Q: What surface of the target, a DUF2158 domain-containing protein, does this nanobody cover?

A: The site is mostly β-strand, with a few loop residues, and mixes nonpolar, polar and charged side chains. All the structures and binding outcomes here come from computation, and none from measurement.

Q: The target sequence is: MSFEPGDTVQLKSGGPLMTVEQVGKAAMTGEDTVWCVWFEKVGSRQARQEATFRPTSLEKSSPSYGGSFSVSRA

The starting nanobody is: EVQLVESGGGLVQPGGSLRLSCAASGFTLRSGIMSWVRQAPGKGLEWIGRIQNIIPPEYNPSLQSLVTISRDNSKNTLYLQMNSLRAEDTATYYCARDSGPSDDMDYWGQGTTVTVSS

This is the structural model for those sequences.
């Protein structure tokens, strides 16, 4: 499974819908990695979150538009 | 401005324990990706481990039994607990913020030196 910046993804185990911002190899470990971002509601504000994952931990996902991060279902 | 300040280094006897701290300002630790890295005298950089949101901390397999990374989000402070220290653990220890999947660190602390000697 290959990922590109702009893809929407989730962990295969569940969790927030995330956007891929960058794909590459980890310099310190040499492993393929996918850098993801999302927003988490904290009170009335949105806090930007970031994390990096192995590609095998992720799956492409369609936005539900009813999610918690400014995405609403029409 | 992003700043990272390590503390807690010093002289410790073999078999001892030490907790290092990294105080962060200018960004929220919980929202980012943070690593501990060390450099022994005359050696290259050695990655110790990483802490980030939504998954447990990850460690260099060769160091996993000796170290624990944690954070206190209310103090915006990162910690490295080291146990059963040996002479080969003598190094300067840095906290750094990861900036992408290439493990490029965009901000580094000044480092804190740990010397393990009897």
């Amino acid at each position: 499974m290959s990922f590109e910046p702009g893809d929407t993804v989730q962990l295969k185990s569940g969790g927030p819908l995330m956007t891929v911002e960058q794909v590459g190899k980890a310099a310190m470990t040499g492993e393929d990695t996918v850098w993801c971002v999302w927003f988490e509601k904290v009170g009335s504000r949105q806090a930007r979150q970031e994390a990096t994952f192995r590609p095998t931990s992720l799956e492409k996902s369609s936005p539900s538009y009813g999610g918690s991060f400014s995405v609403s279902r029409a | 401005e992003v700043q990272l300040v390590e503390s807690g280094g010093g002289l410790v006897q073999p078999g001892g324990s030490l907790r290092l701290s990294c105080a962060a300002s200018g960004f929220t630790l919980r929202s980012g990706i943070m690593s501990w890295v060390r450099q022994a005298p005359g050696k290259g950089l050695e990655w110790i481990g990483r802490i980030q949101n939504i998954i447990p901390p990850e460690y260099n397999p060769s160091l996993q039994s000796l170290v624990t990374i944690s954070r206190d989000n209310s103090k915006n402070t990162l910690y490295l607990q080291m146990n059963s220290l040996r002479a080969e653990d003598t190094a300067t220890y840095y906290c750094a913020r990861d900036s992408g999947p290439s493990d490029d660190m965009d901000y580094w602390g000044q480092g804190t030196t740990v010397t393990v000697s009897s």

Numbering runs sequentially along each chain, with no antibody scheme. Each nanobody mutant is compared with the parent sequence, meaning the best design so far. What does G32→R do in CDR1, the first binding loop?

A: Computed binding stays about level, so the parent sequence keeps glycine. The arginine lies against target E50 and forms a salt bridge with it. The starting design has no reliable placement on the target, so there are no earlier contacts to compare.

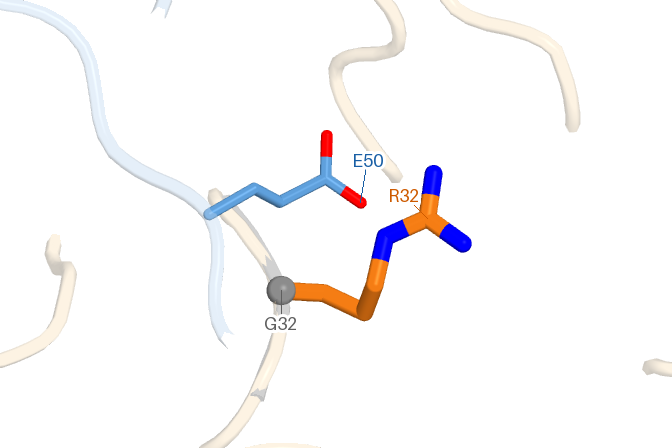
G32→R beside target E50, with the old side chain gray, the new one orange and target residues blue. Throughout, dashed lines are the polar contacts of just the one model drawn; some don't hold up in repeat predictions, and the text doesn't count them.

Q: What about I33→S/I54→V, in CDR1 and CDR2?

A: The pair is predicted to impair binding and is dropped. Both substitutions remove nonpolar surface, but neither can be blamed alone, and this mutant's placement is uncertain too.

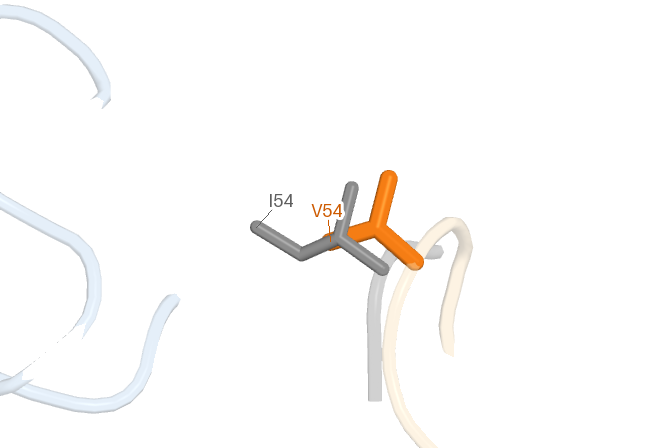
I54→V, with the old binder laid onto the new pose and no target residue near enough to draw.

Q: And R30→I/D103→E, in CDR1 and CDR3?

A: The calculation disfavors it. One substitution removes a positive charge and the other lengthens an acidic side chain, but there are no dependable contacts to explain the loss.

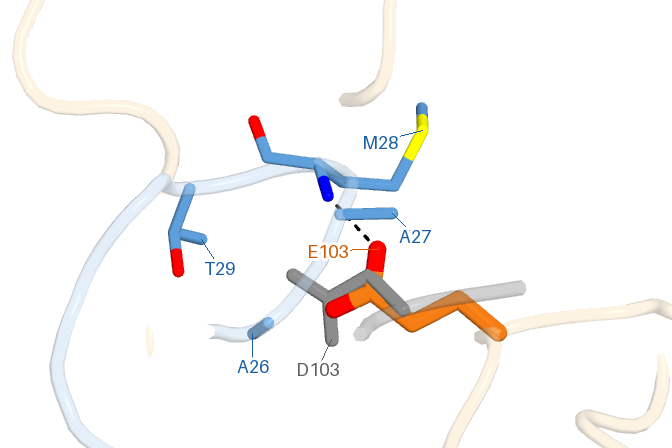
D103→E with target A26, A27, M28 and T29.

Q: How does N53→D fare in CDR2?

A: It is expected to hurt, so asparagine stays. The shape hardly changes, which suggests that the negative charge is unwelcome, though the pose is too uncertain to show why.

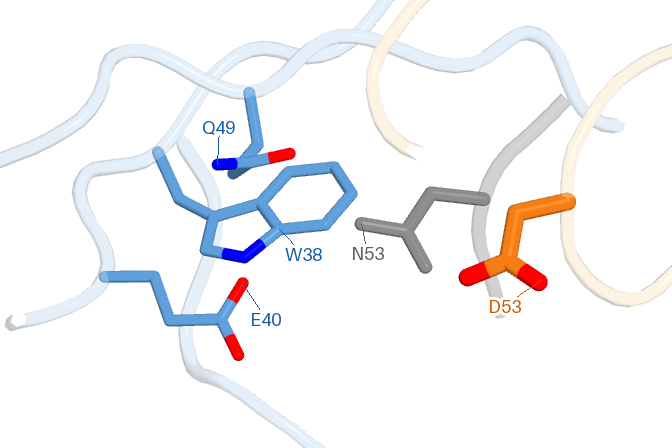
N53→D with target W38, E40 and Q49.

Q: Next door, what does Q52→L do?

A: Computed binding goes down. Leucine gives up the hydrogen bonding of glutamine's amide, a possible cause that these uncertain structures cannot confirm.

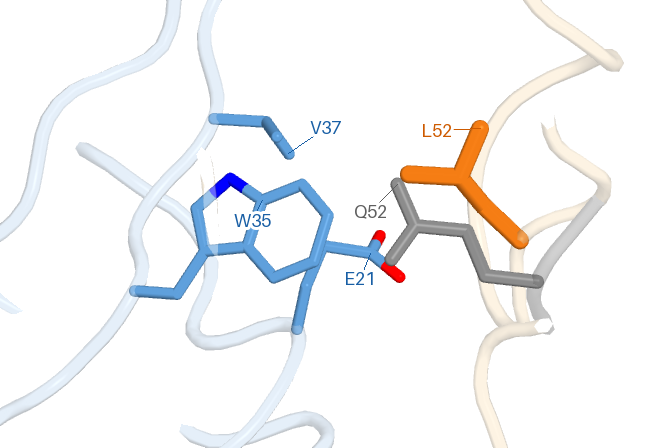
Q52→L with target E21, W35 and V37, the old binder laid onto the new pose.

Q: And Q52→D?

A: This is also predicted to impair binding, again without a trustworthy pose. Aspartate is polar but shorter and charged, so polarity alone seems insufficient. The parent sequence is still the starting one.

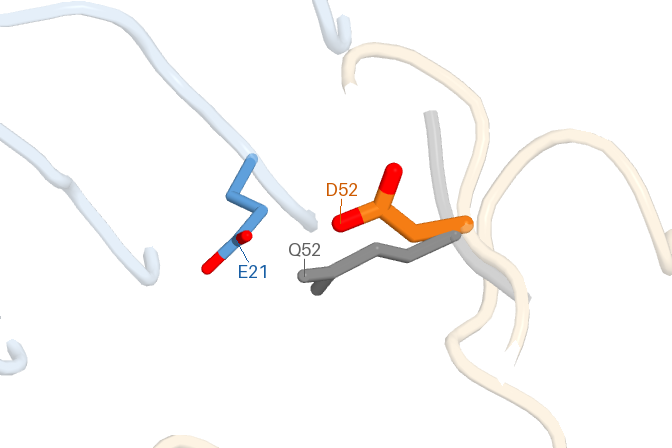
Q52→D with target E21, the old binder laid onto the new pose.

Q: What happens with I54→L in CDR2?

A: It is predicted to improve binding and is carried forward. The nanobody now has a well-defined placement, with L54 nestled against target L11, P16, W38 and F53. Leucine is the same size as isoleucine but branches farther from the backbone, which probably fits this hydrophobic patch better.

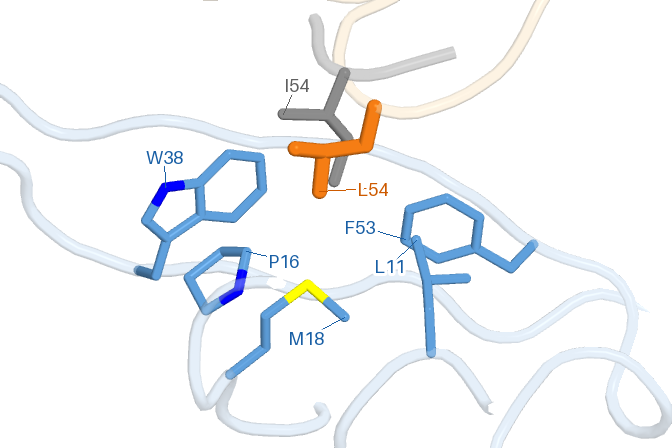
I54→L with target L11, P16, M18, W38 and F53.

Q: Back in CDR1, what about I33→H?

A: Computed binding goes down sharply. In the parent sequence, I33 rests on target E50, A51 and T52, whereas the mutant cannot be placed reliably. A flat, polar ring may be a poor substitute for an aliphatic side chain against this strand.

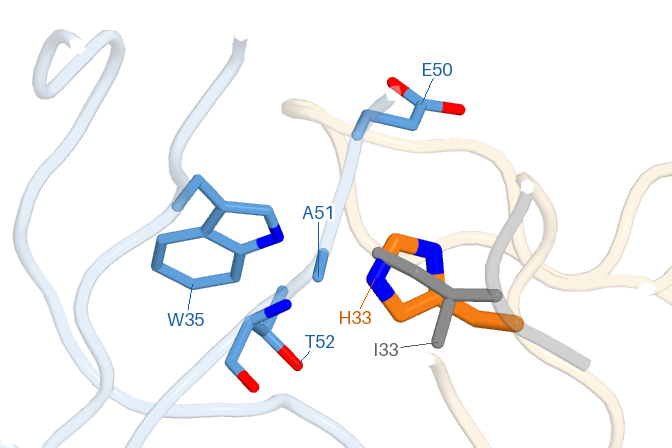
I33→H with target W35, E50, A51 and T52.

Q: What does M105→L do in CDR3?

A: Predicted binding is essentially unchanged, and methionine stays. Leucine sits against target M28, which methionine only grazes. Binder S102 gains a hydrogen bond to target Q22, and contact with target A27 passes from binder D103 to D104, all without a net benefit.

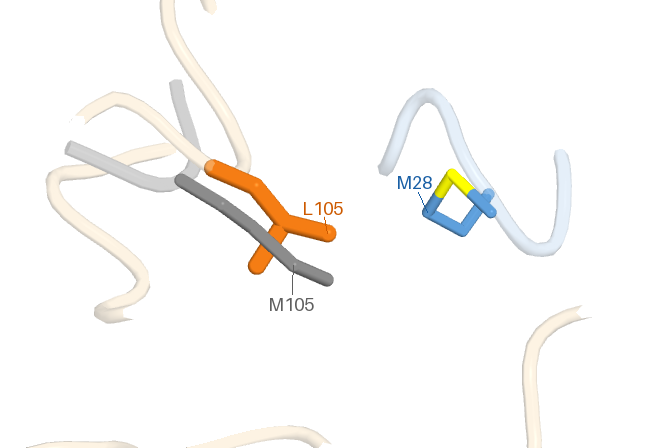
M105→L with target M28.

Q: What does G32→R do in the current parent sequence?

A: Here it is expected to help, and it is kept. Glycine hardly reaches target E50, while arginine lies along it and pairs with its negative charge. The same salt bridge brings no gain in the starting design, so it may pay off only once binder L54 anchors the interface.

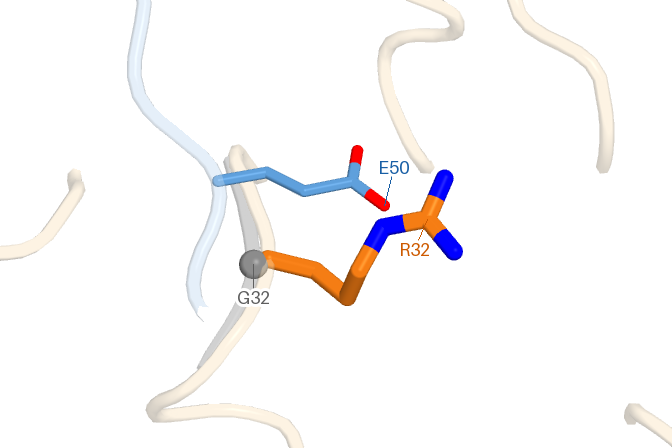
G32→R with target E50.

Q: And I33→K, right beside it?

A: The calculation disfavors it. Isoleucine contacts target W35, E50, A51 and T52, and lysine keeps only T52, adding a hydrogen bond there. Binder S102 also gains a hydrogen bond to the backbone of target K25, but these bonds apparently do not repay the lost packing.

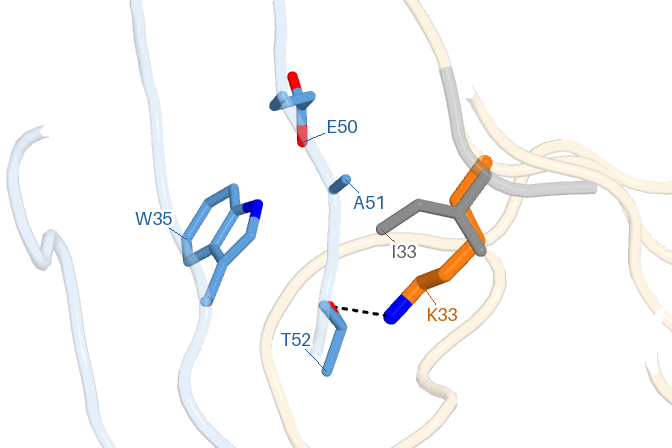
I33→K with target W35, E50, A51 and T52.

Q: How about R32→Y?

A: It is expected to hurt badly. Tyrosine cannot form arginine's salt bridge with target E50, and the pose becomes uncertain. Lost charge is probably only part of it: glycine allows a defined pose alongside binder L54, so the rigid ring may also fit poorly.

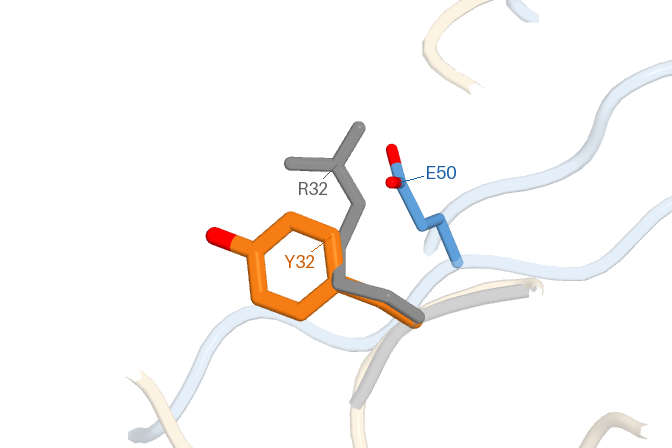
R32→Y with target E50.

Q: What comes of S31→Q, also in CDR1?

A: It is predicted to impair binding severely. Serine hydrogen-bonds to target Q49, and its backbone pairs with that of target E50. The mutant has no dependable placement, perhaps because so close an approach leaves little room for a longer side chain.

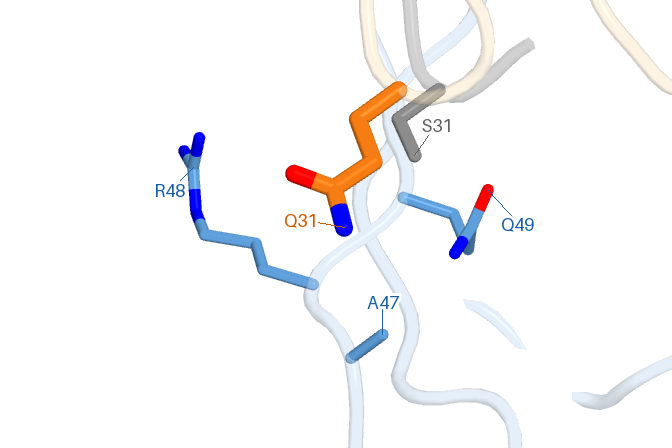
S31→Q with target A47, R48 and Q49.

Q: In CDR3, what about D104→G?

A: Computed binding goes up greatly, and this mutant becomes the parent sequence. Both residues merely brush target A27, so direct contact does not explain it. Elsewhere, the backbone of binder S99 gains a hydrogen bond to target Q22, and binder I33 loses contact with target T52. Glycine's flexibility, or the removal of a charge, may let the loop settle better.

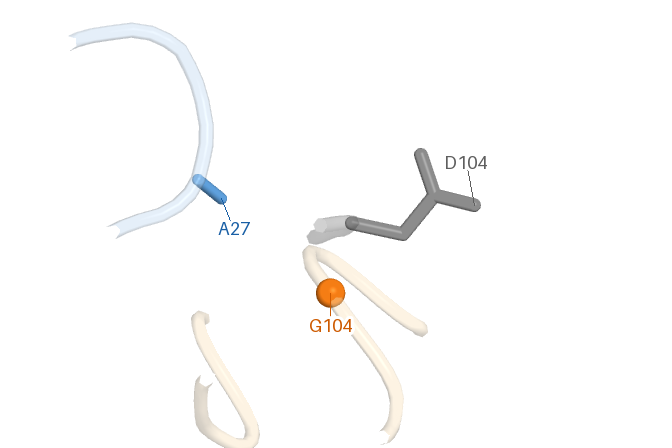
D104→G with target A27.

Q: How does N53→Q/S99→A fare, in CDR2 and CDR3?

A: The calculation favors the pair, and both are carried forward. Glutamine keeps asparagine's contact with target W38 and adds a hydrogen bond to target Q49, plausibly through its longer reach. Alanine retains the backbone hydrogen bond to target Q22, which needs no hydroxyl. Neither substitution appears alone, so the credit cannot be divided.

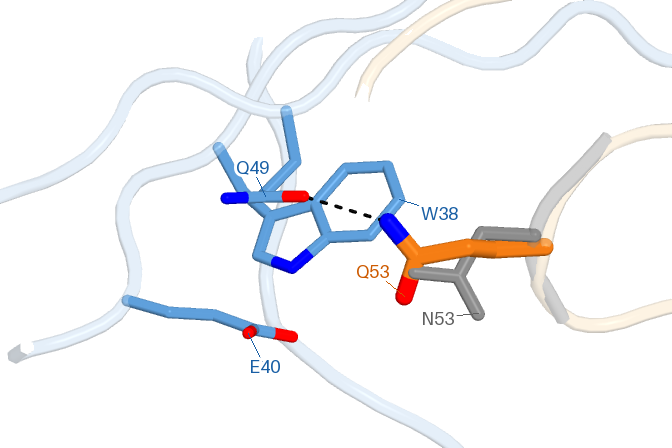
N53→Q with target W38, E40 and Q49.

Q: What does Q52→I do in CDR2?

A: Computed binding goes down steeply. Glutamine leans on target A51 and hydrogen-bonds to the backbone of target T52, while the isoleucine mutant has no clear pose. Leucine and aspartate also lose in the starting design, which suggests that this position needs an amide with glutamine's reach.

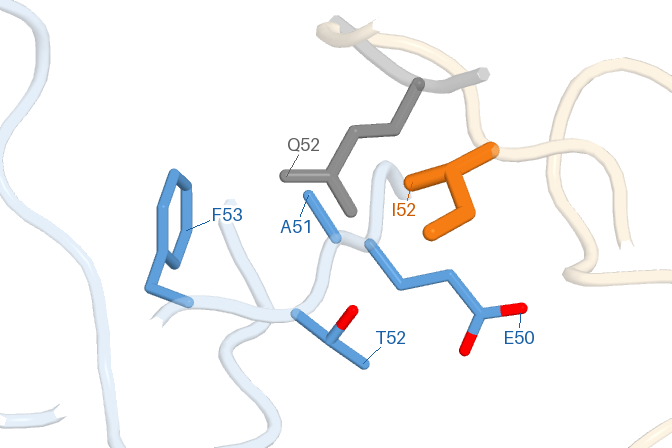
Q52→I with target E50, A51, T52 and F53.

Q: And R32→K in CDR1?

A: Predicted binding is about the same, so arginine stays. Lysine preserves both the packing and the salt bridge with target E50, suggesting that either long, positive side chain serves.

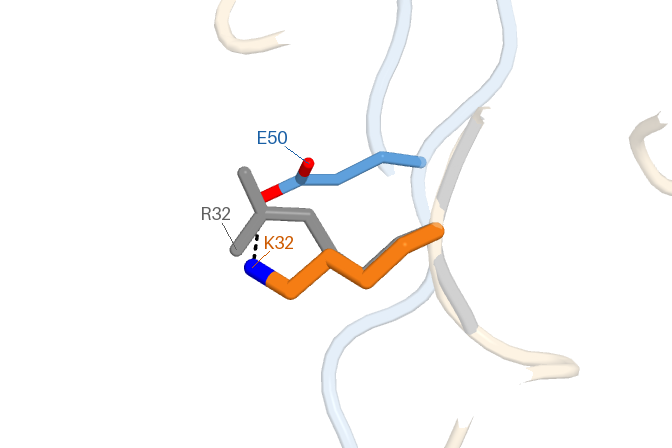
R32→K with target E50.

Q: Which design comes out best overall?

A: The one carrying G32→R/N53→Q/I54→L/S99→A/D104→G, which is predicted to bind far better than the start and has a confidently modelled interface. Its sequence is: EVQLVESGGGLVQPGGSLRLSCAASGFTLRSRIMSWVRQAPGKGLEWIGRIQQLIPPEYNPSLQSLVTISRDNSKNTLYLQMNSLRAEDTATYYCARDAGPSDGMDYWGQGTTVTVSS

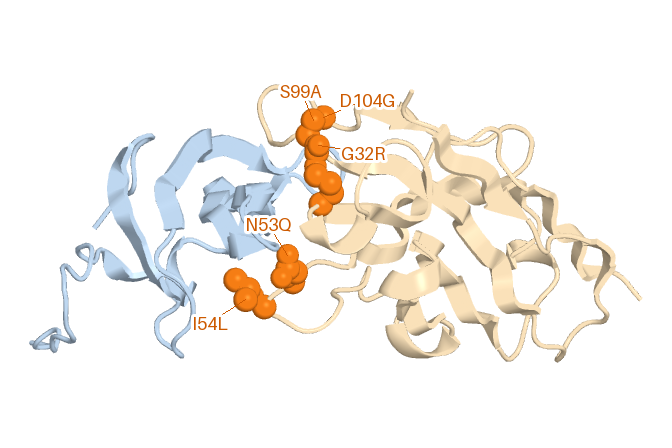
The whole final complex, with the target pale blue, the binder pale orange and side chains that differ from the start as orange spheres.

Q: What does this target want from a binder?

A: The predictions favor aliphatic side chains at two places: binder L54 in the patch of target L11, P16, W38 and F53, and binder I33 against target W35, E50 and A51. Around them, they favor a small serine at binder position 31, arginine or lysine at 32 facing target E50, and glutamine at 52 reaching the target backbone. Glycine is favored at binder position 104, as are Q53 and A99 taken together.

Other modelled contacts complete the interface, though no mutant isolates them. Binder R30 and E58 form salt bridges with target E40 and R54 respectively, binder framework residues V37 and W47 cover target M28, and binder P101 and S102 engage target Q22.

On the binder, the predictions argue against histidine or lysine at 33, tyrosine at 32, glutamine at 31, aspartate at 53, and leucine, isoleucine or aspartate at 52. They also suggest that a new polar bond is a poor trade for nonpolar packing here, and that a salt bridge may help only when the rest of the interface fits.